# Shaping a minibinder for a bacterial enzyme

Our target is a bacterial enzyme related to lactoylglutathione lyase.

Target sequence: MSNNNFTNIVSVLHVNDFDGAVEWYAKWLGRKPDVTPDEGIAEWQLAENAWIQVSVAPDLSLAGKSFVVCGVRDIEVQRAVCQDAGVTASETQDLGFVKLAQVCDPAGNTVMFVQEM

Starting binder: SPNMEKLLDIIQAAAPILPVEGMIHLIGFLANRQEEEEIEEAGGEENREEIAEMFAEMREEAQAEIQRVANQ

Here is the predicted structure of the unmutated complex.
Amino acid sequence: MSNNNFTNIVSVLHVNDFDGAVEWYAKWLGRKPDVTPDEGIAEWQLAENAWIQVSVAPDLSLAGKSFVVCGVRDIEVQRAVCQDAGVTASETQDLGFVKLAQVCDPAGNTVMFVQEM
Amino acid sequence: SPNMEKLLDIIQAAAPILPVEGMIHLIGFLANRQEEEEIEEAGGEENREEIAEMFAEMREEAQAEIQRVANQ
């Protein structure tokens, strides 16, 4: 406790089409952004002390270069949520101690879901 | 160690599927969770520094393995 001055983390996903990206994330997250701190910035809280932020890239060449790993309790539940929302998720890859699947947002960012076995 | 064996096994299994960047992110995620679990099991703050040194060595070995499999 005394060695940890951090209270949370926000993973930033830079995008080139803010409104399109927000719509895409809202589909599989199942809700509008939890907060919108400023124009061109939208955030969802995925877990206690863990957020993702979708923000318009300050330089468009920076869009789509983020890679985020999200731990999930059940990879097949998460894949089904994405598929029901019209978001393509990869097939599950079983690596023994972990299973993973991923989605790619319209800007090219990767969100990888990981279930620890 | 059991934690290190898991990381190495996962790296080997991921190599044909993930690019180096993906393996780095995946392994970082897993190592962070392993380290916090070890700190919790050891009773918290008093053992944090020793456990951090152990995990620093494990992360170095894991990074070397990622590079090794990427060059195969």

Every structure and every change in binding here is a computed prediction, not a measurement.

## Helix 2 and the target's strands

We begin with L26A, taking the starting binder as our reference. Binder residue L26, in helix 2, rests against the target's L100, M112 and V114. The modelled interface deteriorates, and the binder can no longer be placed reliably. Alanine is probably too small to cover this hydrophobic patch.

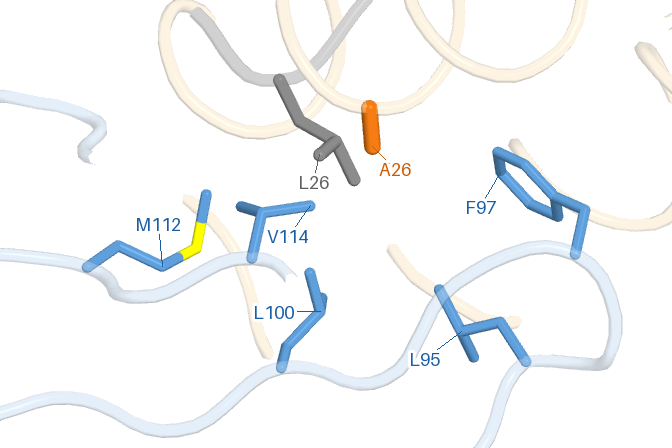
L26A beside target L100, M112 and V114, with the old side chain gray, the new one orange and target residues blue. Here and below, any dashes link polar atoms that lie close in one sampled model; the text counts only contacts that most of the models share.

One turn along the helix we try L30V, where leucine touches target V98 and E116. The ranking hardly moves. Valine only grazes V98, but binder L26 now reaches V98 and binder F29 reaches E116, which may compensate. We keep the leucine.

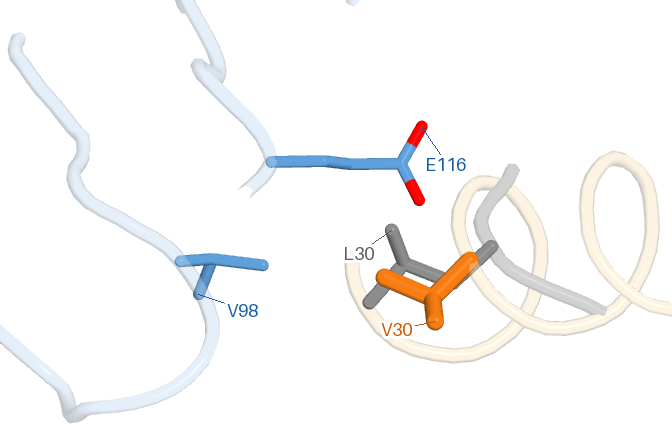
L30V with target V98 and E116.

L26M puts a flexible chain in place of the leucine that meets target L100, M112 and V114. This variant ranks lower, with no dependable bound arrangement. Methionine is hydrophobic too, so leucine's branched shape seems to matter.

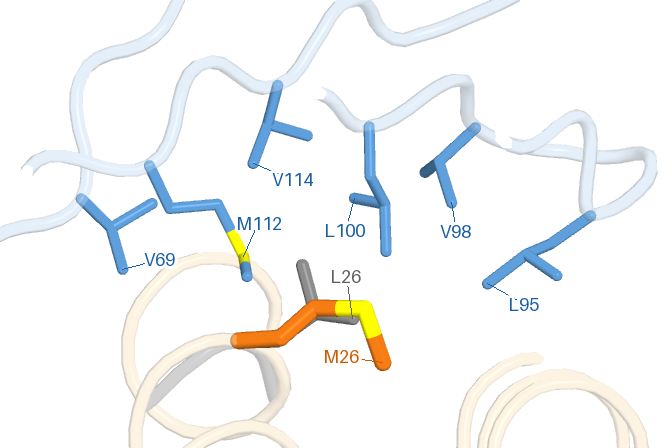
L26M among target L100, M112 and V114.

Next door, binder H25 lies against target F67, and the mutation is H25E. The modelled interface improves greatly, making this our reference. Glutamate touches the same F67, so the contacts alone don't explain the gain.

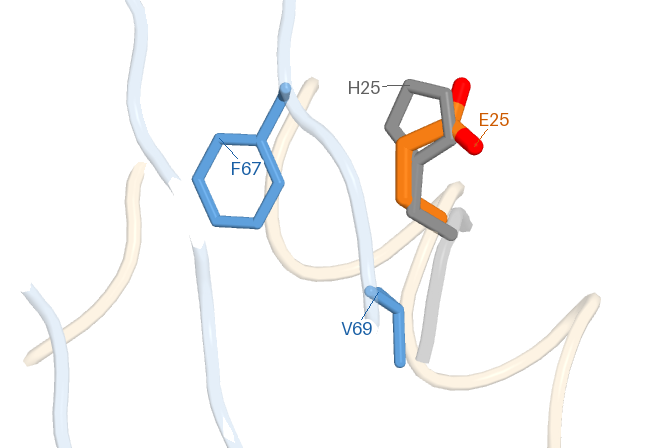
H25E with target F67 and V69.

What about L26P, again at the leucine facing target L100, M112 and V114? It ranks far lower, and the binder's position becomes uncertain. Proline lacks the backbone hydrogen-bond donor a helix uses, so it probably distorts helix 2 while also giving up leucine's packing.

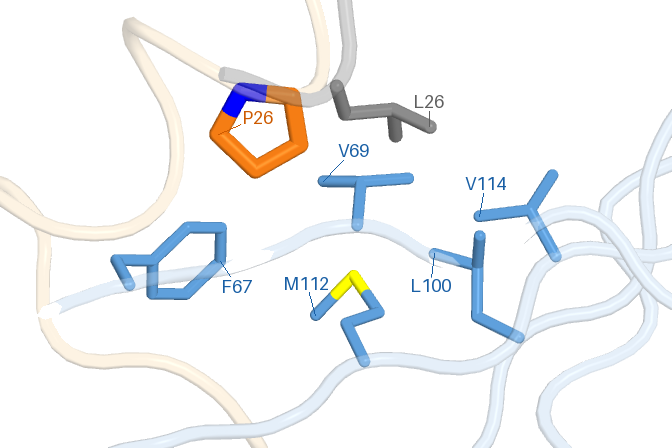
L26P facing target L100, M112 and V114.

Q34F places an aromatic ring farther along helix 2, where glutamine has no lasting contact with the target. The ranking is essentially unchanged, and the reference stays. Phenylalanine finds no steady partner either, while binder L30 loses touch with target E116 at little apparent cost.

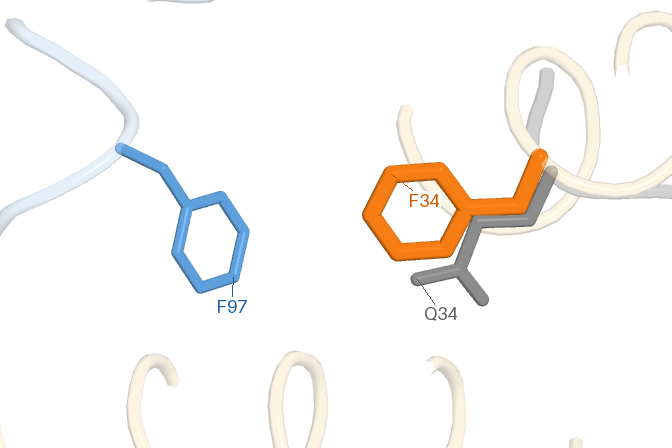
Q34F with target F97.

Now put the same ring at position 30: L30F replaces the leucine lying on target V98 and E116. The modelled interface deteriorates sharply, leaving no trustworthy placement. Since the smaller valine is tolerated, crowding is a likely cause.

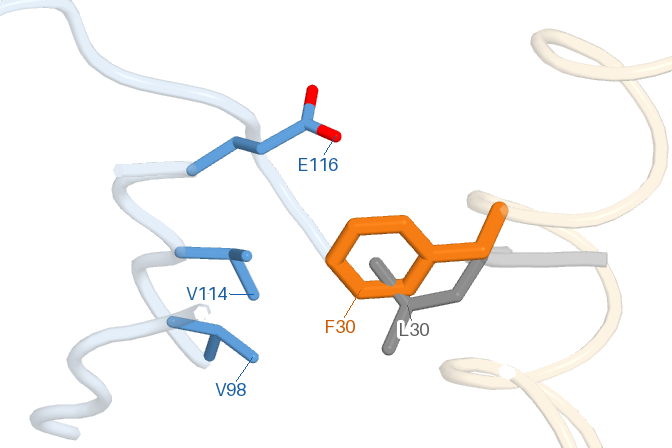
L30F near target V98, V114 and E116.

Binder R33 leans on target E116 and forms a salt bridge with it. With R33K, the design ranks about level. Lysine preserves both interactions, suggesting that either positive side chain serves, and binder E45 gains a hydrogen bond to the backbone of target N3. The reference retains arginine.

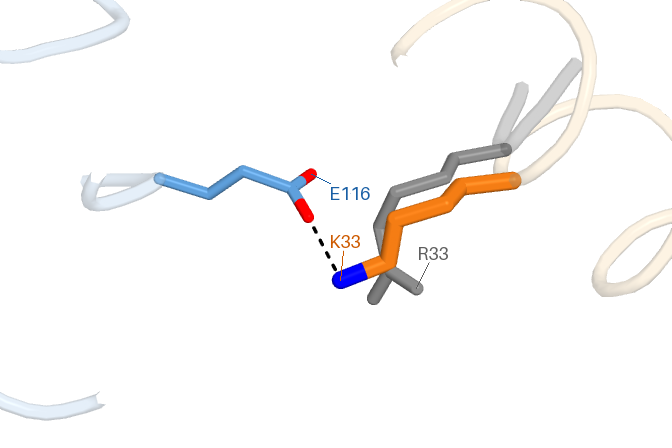
R33K with target E116.

## Helices 1 to 3 and the target's loops

Let's move to helix 1 for A13K, where alanine touches L95 in a target loop. The variant ranks higher and becomes the reference. Lysine also lies against L95, and its long hydrocarbon stem may cover that leucine more fully while its charged tip stays in water.

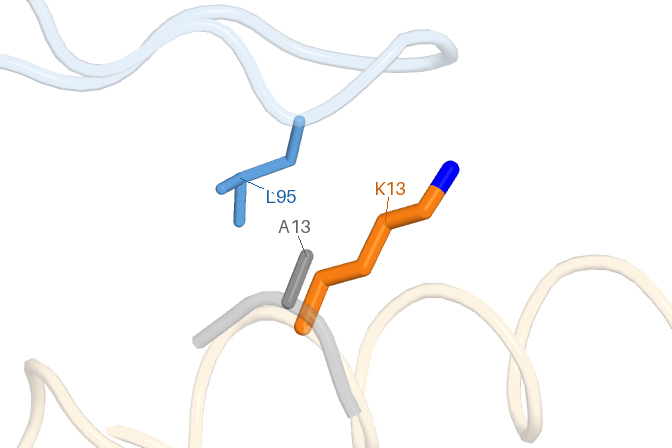
A13K beside target L95.

The next trial combines Q34Y in helix 2 with N47S and R48E in helix 3. Neither Q34 nor N47 has a steady target partner, and R48 only brushes target S2. The modelled interface improves, so we carry all three forward. E48 now settles against S2, Y34 skims target E116, and S47 makes no consistent contact. The closer fit at S2 may help, but we can't credit any one mutation.

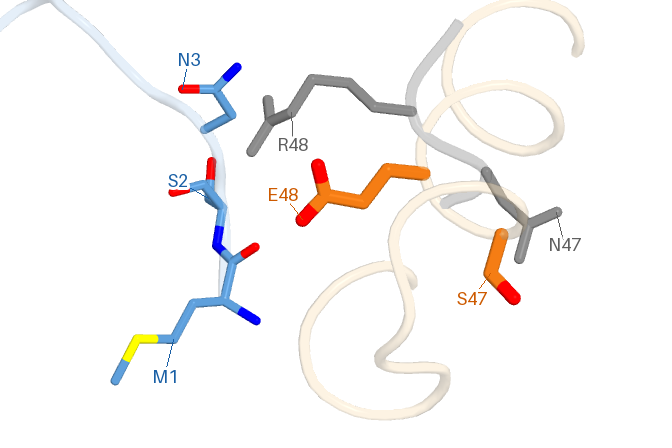
R48E and N47S with target M1, S2 and N3.

Another combination is I10F, F29L and Y34D. Binder I10 touches target F97 and V98, binder F29 covers target V69, G71 and V114, and Y34 has its glancing contact with E116. Together the mutations rank far lower, and no convincing complex emerges. Crowding at 10, a lost ring at 29 or repulsion between D34 and E116 could each contribute; this trial can't separate them.

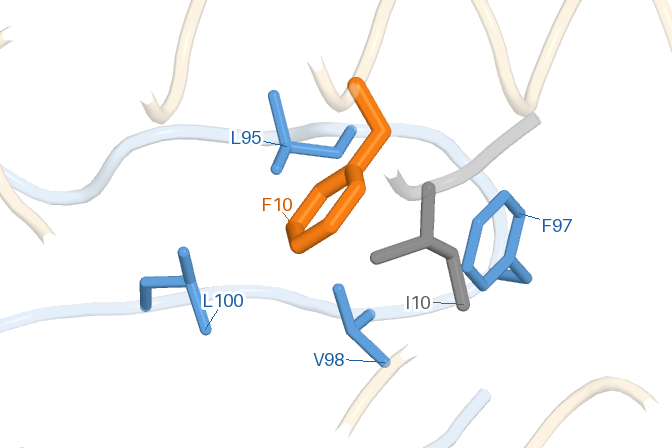
I10F among target L95, F97, V98 and L100.

## Around the target's F67 and the neighbouring strands

E25D shortens the binder glutamate that rests on target F67 by one carbon. The modelled interface deteriorates. Aspartate still touches F67, but binder P19, which also meets that ring in the reference, no longer does. Negative charge alone appears insufficient, and glutamate's reach may matter.

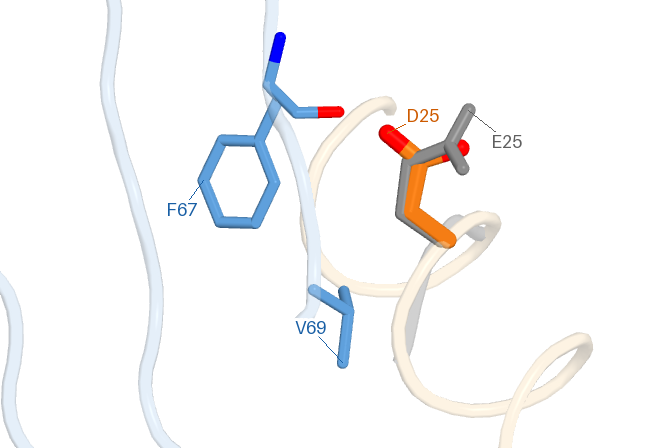
E25D with target F67 and V69.

P19Y changes that proline itself, in the binder loop lying against target F67. The design ranks much lower. Despite its size, tyrosine makes no sustained target contact. Proline's rigid ring may hold the loop in a shape that fits F67.

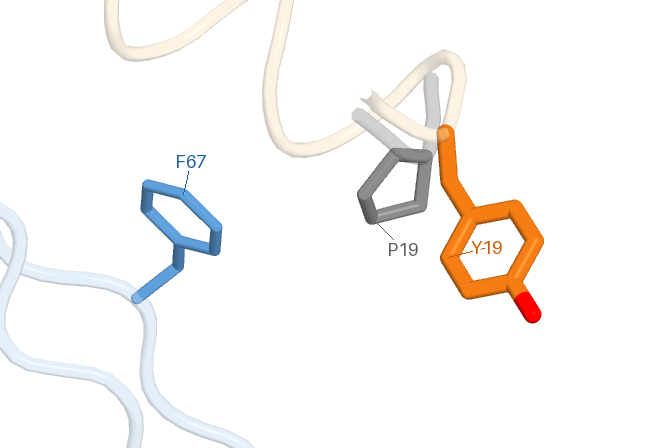
P19Y with target F67.

Suppose we offer target F67 an aromatic neighbour through E25Y, replacing the glutamate it touches. We see a steep deterioration in the modelled interface. Tyrosine does meet F67, but the P19 contact disappears again. All four residues tried at 25 touch this ring, so glutamate's advantage may lie in its combination of length and charge.

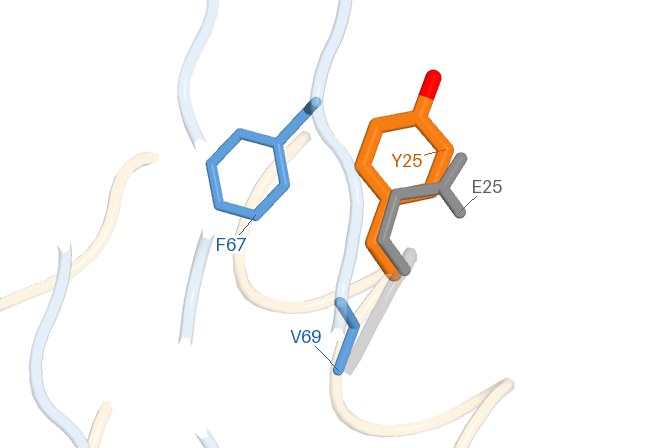
E25Y beside target F67 and V69.

L26Y brings tyrosine to the leucine's site on target L100, M112 and V114. This ranks far below the reference, with no reliable binding position. The large, polar-tipped ring probably fits poorly in a patch that also disfavors alanine, methionine and proline.

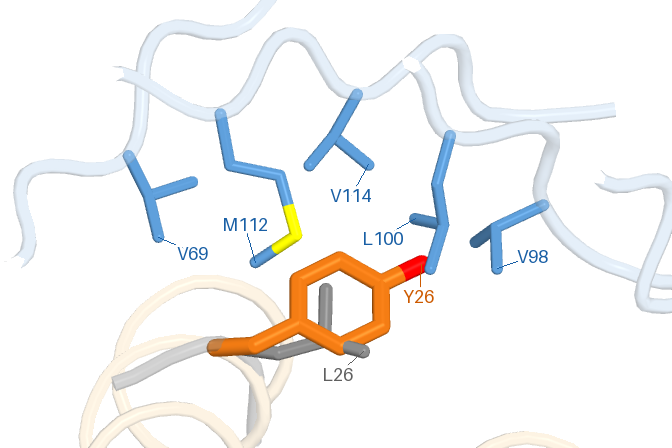
L26Y laid onto the reference's pose, with target V98, L100, M112 and V114.

## The aromatic contacts at target F97 and F67

Back in helix 1, K6L replaces a lysine lying against target F97. The variant ranks lower. Leucine keeps that contact, but binder D9 and I10 both lose theirs with F97, which suggests a shift in how the ring sits on the helix.

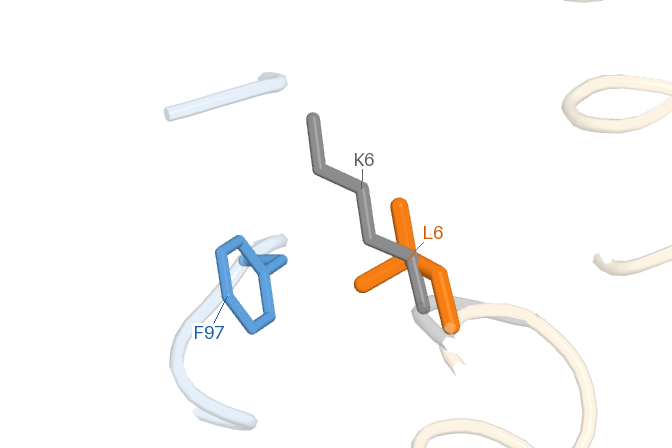
K6L with target F97.

Now consider K6R, D9S and M54E together. Binder K6 and D9 both touch target F97, while M54 in helix 3 has no regular target partner. The ranking holds about steady, and none of the three is kept. R6 and S9 still meet F97, and E54 makes no stable contact, so preserved packing may explain the tolerance.

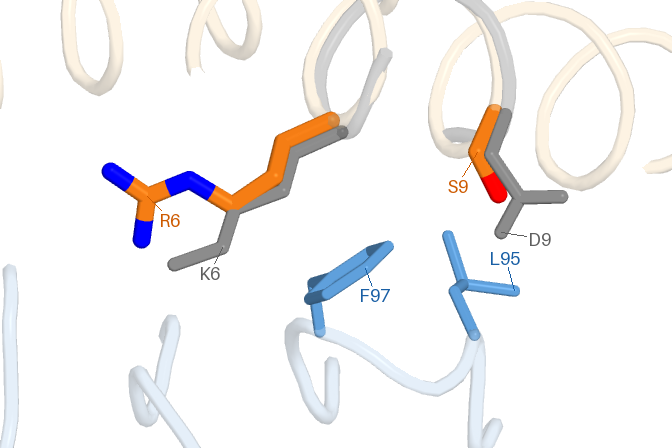
K6R and D9S with target L95 and F97.

E21Q removes a charge early in helix 2, where glutamate has no persistent target contact. The modelled interface comes out much the same. Glutamine touches target F67 and hydrogen-bonds to the backbone of target K65, yet these additions bring no clear predicted benefit, and the reference stands.

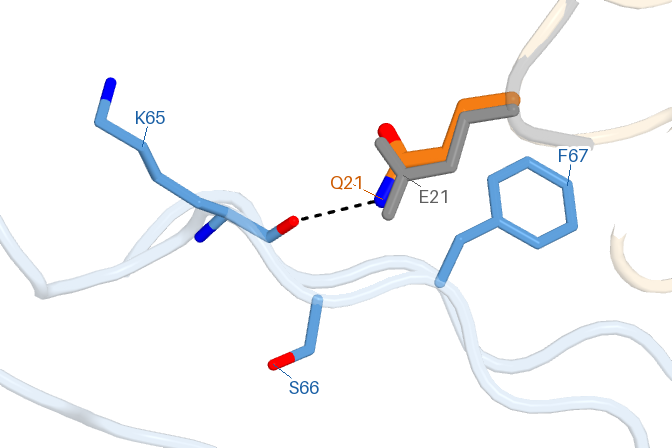
E21Q with target K65, S66 and F67.

## The interface as a whole

Our best design carries A13K, H25E, Q34Y, N47S and R48E. It ranks far higher than the start, and its interface is predicted with confidence.

Its sequence: SPNMEKLLDIIQKAAPILPVEGMIELIGFLANRYEEEEIEEAGGEESEEEIAEMFAEMREEAQAEIQRVANQ

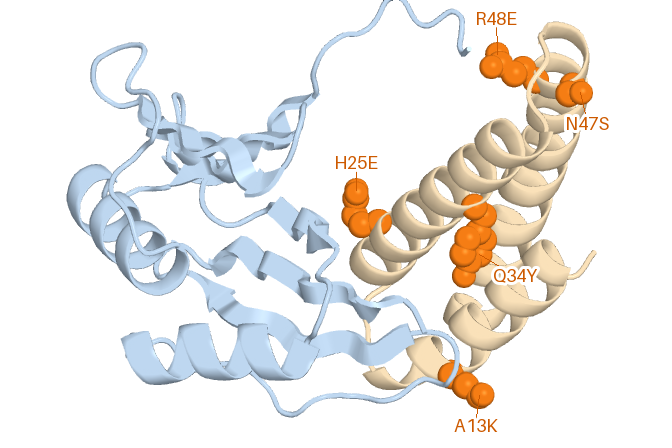
The final complex, with the target pale blue, the binder pale orange and side chains that differ from the start as orange spheres.

So what does this target want? The predictions favor closely fitted hydrophobic side chains on its strands. Leucine at binder position 26, against target L100, M112 and V114, outranks every replacement tried. Position 30 accepts leucine or valine. Binder F29 covers target V69, G71 and V114, though its contribution is never tested alone.

Around that core, the predictions favor glutamate at 25 and proline at 19 against target F67, lysine at 13 on target L95, and arginine or lysine at 33 opposite target E116. They also favor keeping binder positions 6, 9 and 10 together on target F97, with a long, positive side chain at 6. Binder Y34, S47 and E48 are supported only as a group.

The changes they disfavor are large rings at 19, 25, 26 or 30, proline in the middle of helix 2, a shorter acid at 25 and leucine at 6.